The binder covered a patch of a peptidoglycan binding-like domain-containing protein from Actinomycetes, where a short strand, one face of a helix and neighbouring loops came together. Nonpolar side chains filled the middle of this surface, with polar and charged groups around the rim. The binder, a miniprotein of 79 residues, met it mainly through its second helix.

Target: MIIEHMQKRIKRFMATLGVFAAAGAMSVTVAPAATASTATTTALPTCTKVFQYLPASSGDSWDCLLSQGISNNAVHALQVSLNNCNGQSLAEDGIYGPATRSAVMDVQRSAGIAVDGVYGPNTRKNMLWLTATGCNSRDW

Starting binder: QKIDMKELQAELYELLEQNGFSHDEKGDYSFKFWVAFYQYNKTGKAPKELFNLDYLPKTVKEEMEKKHPEVYELFFKKQ

In silico complex, binder last:
């Protein structure tokens, strides 16, 4: 469950079937879909990059998470918009530390959503984003 | 002097592509350049924290110096 900030490509995307092509082994059907590892398929991936001004994960998806302990370019994009459009005063260093967590909590509290200090799609929809045309909402 | 951020960002994206940067790298660097230009147009100062350009190829820096000398002086020359 730990995210590899420095590697960033990492998520174990397990196909419930093909993955075990180990071959031979068996064939097939066997895959009793081991719920152990794939039970997280409803969990969102970590944001690792920037797409169209916003934190994104691979495949250019904005449905991704950031939390304390992550350092990457997606955190940087979050910090830029928190400062310029949401009244915060963070170092824009790409490091999701306690100050970034507190700033996300401030936004969550102001929006009346869960205040957990974790950036995700619900926070994305409830803050403003610095784009080429100024501060805009991304409520989709 | 105001920089046309949209056109310049597109040119930087193409230059990165010509120098073999990946899709994700092009997006991330284009965003960083855009932020620097935004801050410059707003405050008159280029931010140092957002630029670490020492890793860019010499050819990228030379093309920026040739095509956009004022951008080069503001953001790239500060080695």
């Amino acid at each position: 469950m730990i995210i590899e900030h420095m590697q960033k490509r990492i998520k174990r995307f397990m196909a419930t079937l093909g993955v075990f092509a180990a071959a031979g082994a068996m064939s097939v059907t066997v895959a009793p879909a081991a719920t152990a590892s794939t039970a997280t398929t409803t969990a969102l991936p970590t944001c690792t990059k920037v797409f169209q001004y916003l934190p994104a994960s691979s495949g250019d998806s904005w449905d991704c998470l950031l939390s304390q302990g992550i350092s990457n370019n997606a955190v940087h994009a979050l910090q830029v918009s928190l400062n310029n459009c949401n009244g915060q005063s963070l170092a824009e260093d790409g490091i999701y530390g306690p100050a970034t967590r507190s700033a996300v909590m401030d936004v969550q509290r102001s929006a009346g959503i869960a205040v957990d200090g974790v950036y995700g799609p619900n926070t994305r929809k409830n803050m403003l984003w610095l784009t080429a045309t100024g501060c805009n909402s991304r409520d989709w | 002097q105001k920089i046309d951020m949209k056109e310049l960002q597109a040119e930087l994206y193409e230059l990165l592509e010509q120098n073999g940067f990946s899709h994700d790298e092009k997006g991330d660097y284009s965003f960083k350049f855009w932020v620097a230009f935004y801050q410059y147009n707003k405050t008159g100062k280029a931010p140092k924290e957002l630029f670490n350009l020492d890793y860019l190829p010499k050819t990228v820096k030379e093309e920026m110096e040739k095509k956009h000398p004022e951008v080069y002086e503001l953001f790239f020359k500060k080695q």

All structures and effects on binding reported here came from computation, not experiment. Each variant was made from, and compared with, the best design so far, called the template. Mutations always refer to the binder.

## Variant 1: F31→L/L50→M

The sequence containing F31→L/L50→M was predicted to bind far more loosely. F31, on the binder's second helix, had lain against the target's V50, Y53, H76, A77 and V80, whereas L50 sat in a loop without steady target contact. The variant could not be docked reliably. Loss of the broad ring was the likelier cause, though the two mutations were not separated.

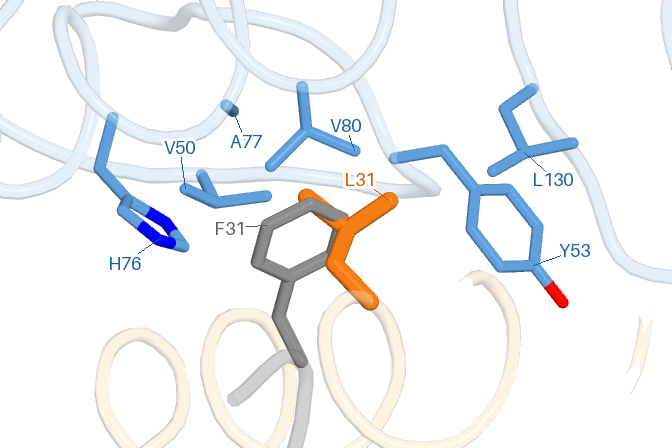
F31→L beside target V50, Y53, H76, A77 and V80, with the old side chain gray, the new one orange and target residues blue. The close-ups each come from a single predicted structure, whose polar contacts are dashed; only those that persist from model to model count as bonds in the text.

## Variant 2: D28→N/F31→N

D28→N/F31→N appeared to hurt predicted binding severely. D28, about a helical turn from F31, had rested on the target's K49 and N73 and hydrogen-bonded to N73 and the V50 backbone. The mutations removed its charge and put a small amide in a largely nonpolar site. Either might have explained why no trustworthy complex emerged.

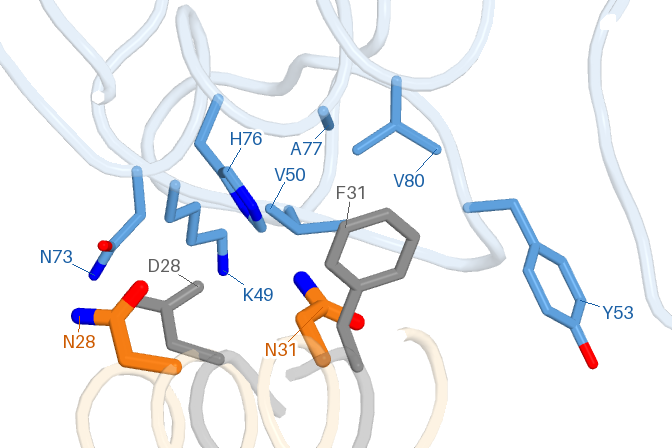
D28→N/F31→N laid onto the earlier pose, near target K49, V50, Y53, N73 and H76.

## Variant 3: D28→M

With D28→M included, the binder was expected to fall far short of the template. Its placement on the target was again uncertain. Methionine cannot reproduce the hydrogen bonds of a carboxylate, which suggested that aspartate's links to the target's V50 and N73 helped to position the helix.

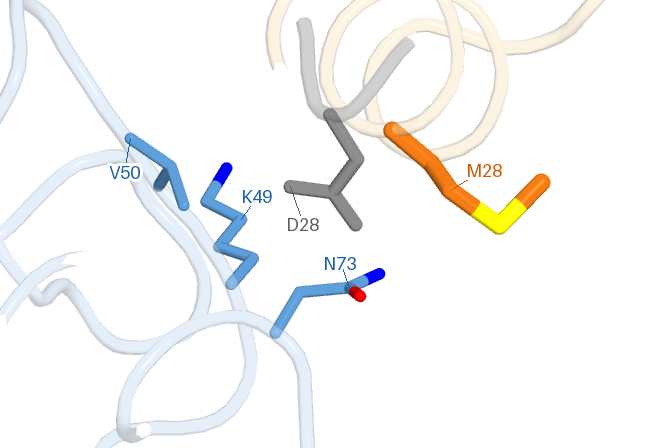
D28→M laid onto the earlier pose, with target K49, V50 and N73.

## Variant 4: Q39→K

Q39→K tightened the binder's modelled hold. Glutamine, farther along the second helix, had only grazed the target's E92. Lysine, longer and positively charged, formed a salt bridge with it, apparently turning a passing contact at the rim into a useful one. This variant became the template.

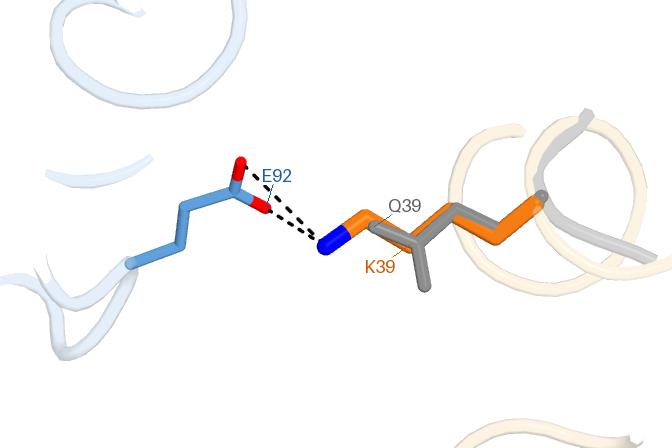
Q39→K with target E92.

## Variant 5: D28→Y/F31→Y

Under D28→Y/F31→Y, predicted affinity went down. Y28 lay against the target's V50 and N73 and hydrogen-bonded to H76, but aspartate's hydrogen bonds were gone. Y31 kept the target's V50, Y53 and A77 while losing H76 and V80. The binder shifted, and its K32 lost a hydrogen bond to target N73. The added bulk may have displaced the helix, though neither tyrosine could be singled out.

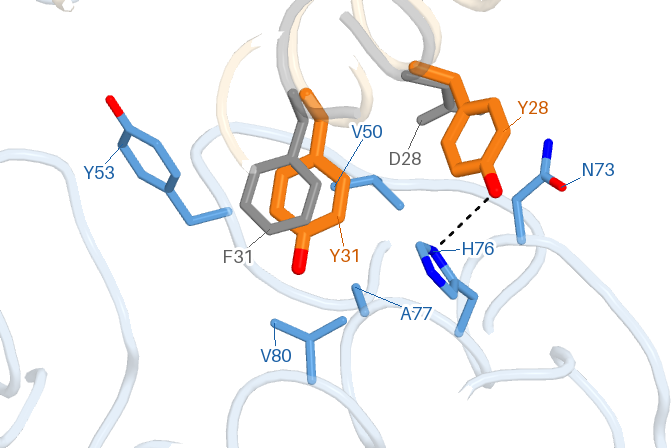
D28→Y/F31→Y with the old binder laid onto the new pose, near target V50, Y53, N73 and H76.

## Variant 6: D28→S

The sequence carrying D28→S bound more loosely in the model. Serine kept the hydrogen bond to the target's V50 backbone and still touched N73, but lost the N73 hydrogen bond and the K49 contact. Elsewhere, binder Q9 lost its hydrogen bond to target Y53, and binder H23 its packing against D60. A short hydroxyl seemed able to do only part of aspartate's work.

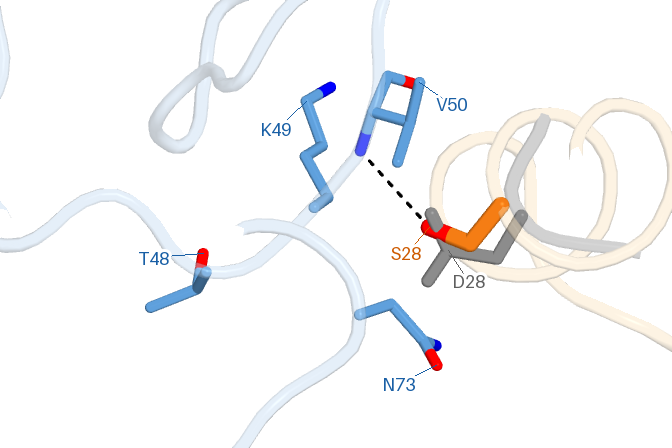
D28→S with target T48, K49, V50 and N73.

## Variant 7: F31→H

F31→H seemed to damage predicted binding badly. Histidine offered a smaller, more polar ring to the site that phenylalanine had filled between the target's V50, Y53, H76, A77 and V80. With no dependable binding geometry, new contacts could not be assigned, but this template appeared to rely on phenylalanine's nonpolar surface.

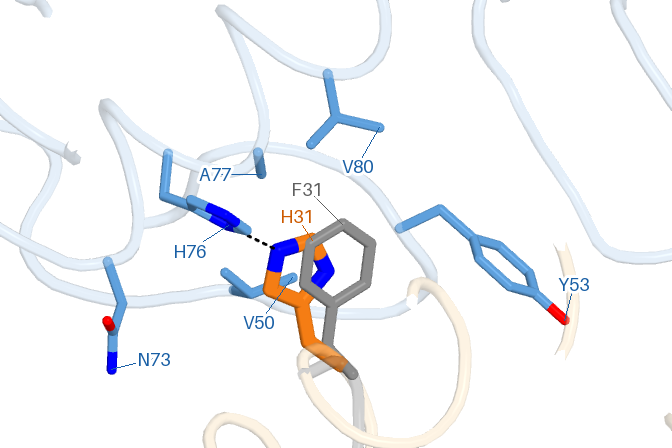
F31→H with target V50, Y53, H76, A77 and V80.

## Variant 8: D28→E

With D28→E, the binder was predicted to underperform the template. Glutamate preserved the charge and the hydrogen bond to target N73, but gave up K49 and the V50 backbone. The binder moved, and its K32 no longer hydrogen-bonded to N73. Charge alone was apparently insufficient, since one extra methylene seemed to spoil the bridge between the target's strand and helix.

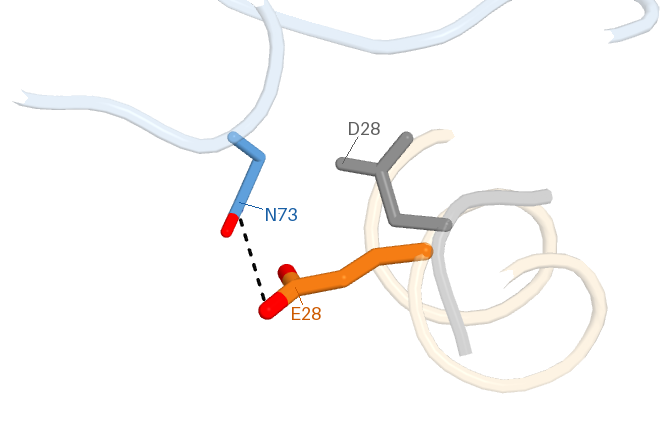
D28→E beside target N73, with the old binder laid onto the new pose.

## Variant 9: F31→P

F31→P made the computed hold far looser. No credible complex was found. Proline removed the ring that had spanned the target's strand and helix and, lacking a backbone NH, probably also disturbed the binder's own helix.

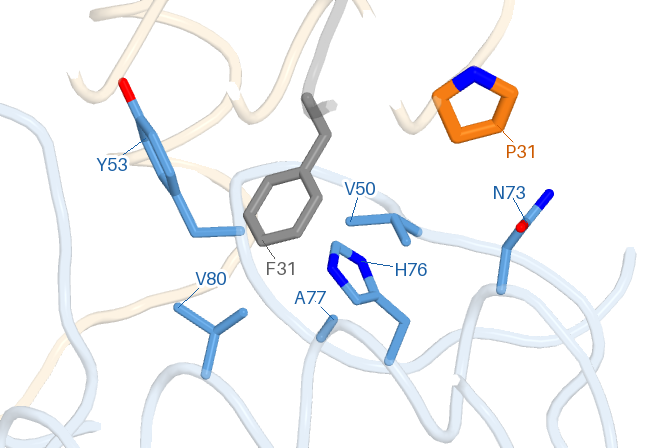
F31→P laid onto the earlier pose, with target V50, Y53, H76, A77 and V80.

## Variant 10: Y38→I

Under Y38→I, the expected affinity fell. Tyrosine had reached from the second helix to lie against L130 in a target loop, which isoleucine only brushed. Nonpolar character was retained, so the shorter, branched side chain probably lacked the necessary reach.

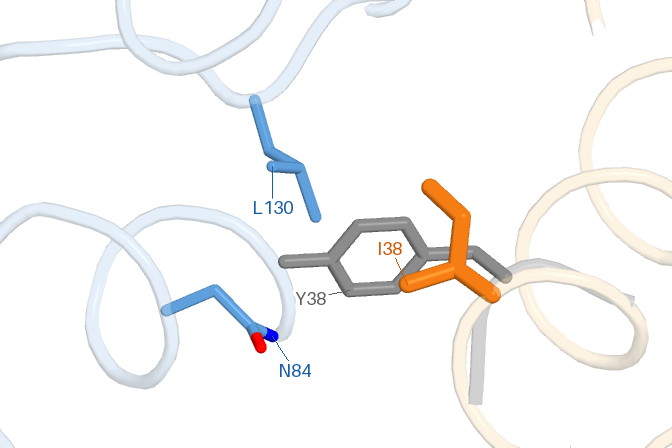
Y38→I with target N84 and L130.

## Variant 11: H23→Q

The sequence containing H23→Q was predicted to bind less tightly. Histidine, early in the second helix, had both rested on the target's D60 and hydrogen-bonded to it. Glutamine made no lasting contact, and the binder shifted. Although an amide can donate hydrogen bonds, the more rigid ring perhaps presented its donor better.

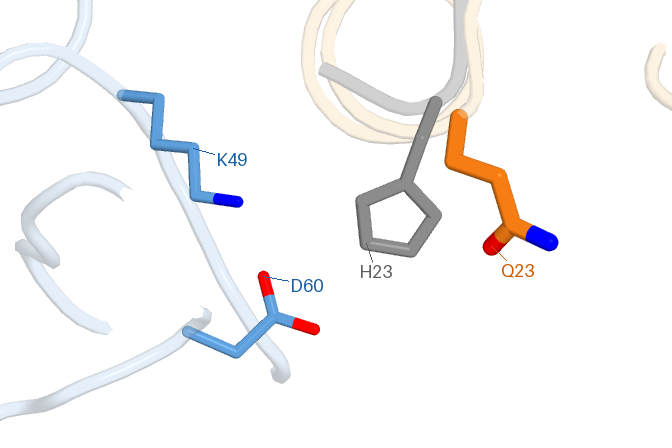
H23→Q with target K49 and D60.

## Variant 12: Q9→L/W34→L

Q9→L/W34→L appeared to help predicted binding. On the first helix, position 9 exchanged a hydrogen bond to target Y53 for packing against A132. On the second, L34 kept tryptophan's contacts with the target's Y53, L130 and T131, but not A132.

The binder settled differently, bringing its H23 against target F51 and its Y38 against N84, while its D28 left K49 and its K32 lost the N73 hydrogen bond. Sharing the loop surface between two leucines may have allowed a better fit. Neither could be credited alone, and both entered the template.

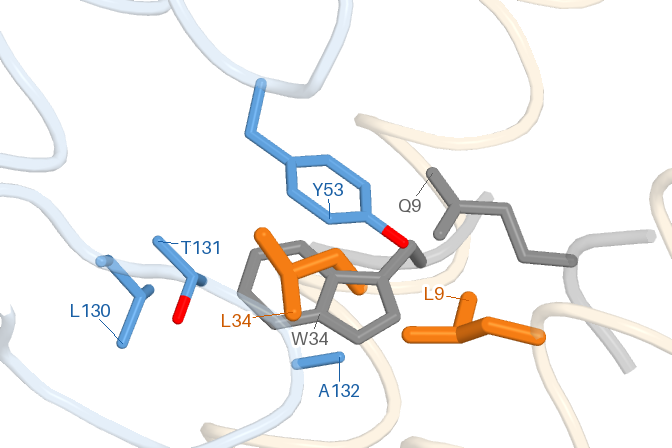
Q9→L/W34→L with target Y53, L130, T131 and A132.

## Variant 13: F31→H

With F31→H included, the binder was predicted to outbind the template. Histidine retained phenylalanine's packing against the target's V50, H76, A77 and V80, lost Y53, and added a hydrogen bond to H76. The same mutation had fared very poorly in variant 7, and only Q9→L/W34→L distinguished the two backgrounds. The reseated helix presumably let the polar ring find a partner. H31 was carried forward.

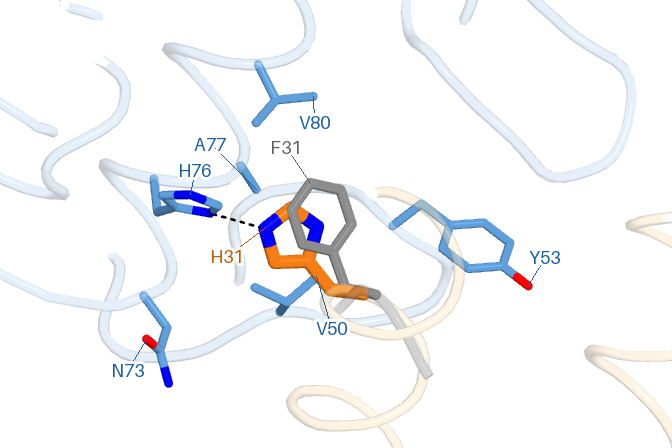
F31→H with target V50, Y53, H76, A77 and V80.

## Variant 14: G27→N

G27→N left the modelled hold about as tight as before. Glycine, on the second helix, had scarcely met the target's V50, whereas asparagine lay against F51 and hydrogen-bonded to the Q52 backbone. Meanwhile, binder H31 gained target Y53 but lost its packing and hydrogen bond with H76. Gains and losses seemed to cancel, and the template kept glycine.

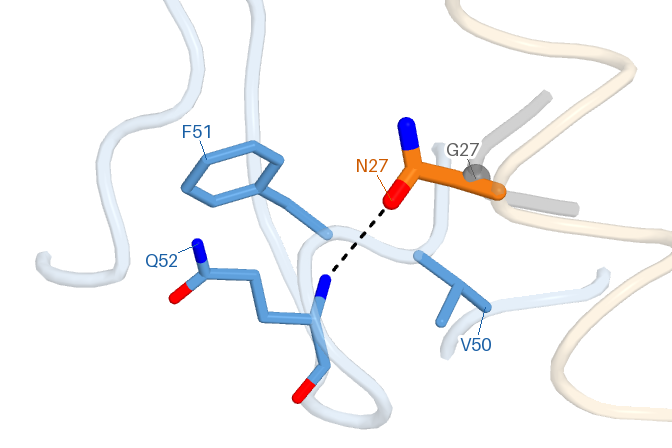
G27→N with target V50, F51 and Q52.

## Variant 15: K32→F

Under K32→F, predicted affinity rose. Lysine, its earlier hydrogen bond already gone, had only skimmed the target's N73. Phenylalanine lay against N73 and H76, with an accompanying shift of the binder. A flat ring probably covered this part of the target helix better than a flexible, charged chain. The mutation joined the template.

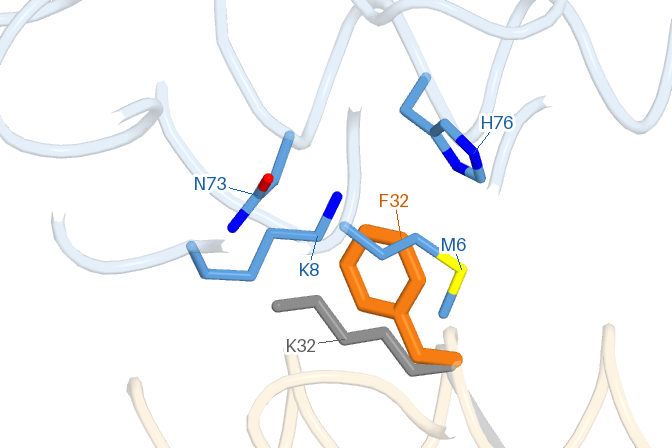
K32→F near target N73 and H76, with the old binder laid onto the new pose.

## Variant 16: N52→E

The sequence carrying N52→E was computed to bind far more loosely. Neither residue at this binder loop position made steady target contact. The binder nevertheless shifted, its E49 approached the like-charged target E92, and its H31 lost target V80. Repulsion and poorer packing may have contributed, but the contacts did not explain why the shift occurred.

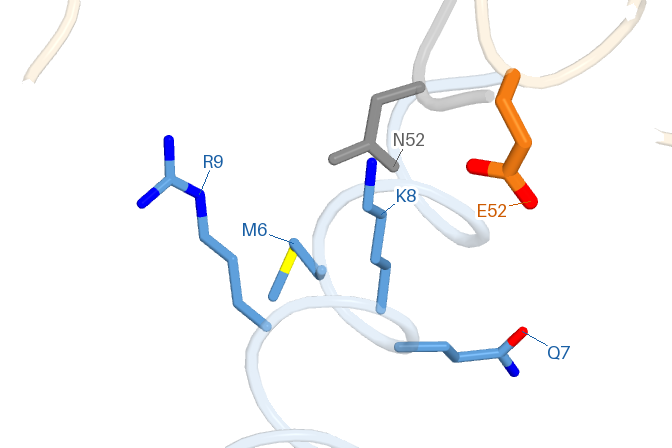
N52→E with target M6, Q7, K8 and R9.

## What the predictions favored

The best design was variant 15, which combined Q9→L/F31→H/K32→F/W34→L/Q39→K. Its interface was modelled with confidence, and its predicted binding far exceeded that of the starting binder.

Final binder: QKIDMKELLAELYELLEQNGFSHDEKGDYSHFFLVAFYKYNKTGKAPKELFNLDYLPKTVKEEMEKKHPEVYELFFKKQ

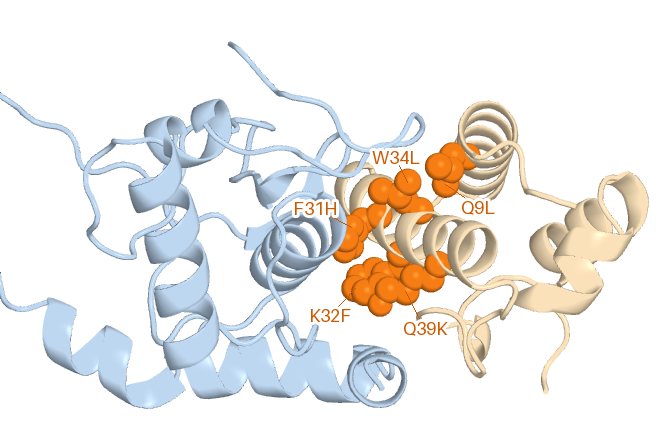
The final complex, with the target pale blue, the binder pale orange and side chains differing from the start as orange spheres.

The predictions favored a helix anchored by aspartate at binder position 28, hydrogen-bonded to the target's V50 backbone and N73. Position 31 called for a ring against target V50, H76, A77 and V80: phenylalanine originally, and histidine once both leucines were present. Those leucines, at 9 and 34, covered the target's Y53 and its loop from L130 to A132. Aromatic side chains suited position 32, over target N73 and H76, and position 38, over N84 and L130.

At the rim, the models preferred histidine at 23 facing target D60 and lysine at 39 facing E92. Binder D24, paired with target K49, and V35, against V80, also contributed contacts but were never varied.

The predictions argued against every replacement tried for D28, proline at 31, isoleucine at 38, glutamine at 23 and glutamate at loop position 52. Leucine, asparagine and tyrosine at 31 appeared only in poorer double mutants, so the case against them was less certain.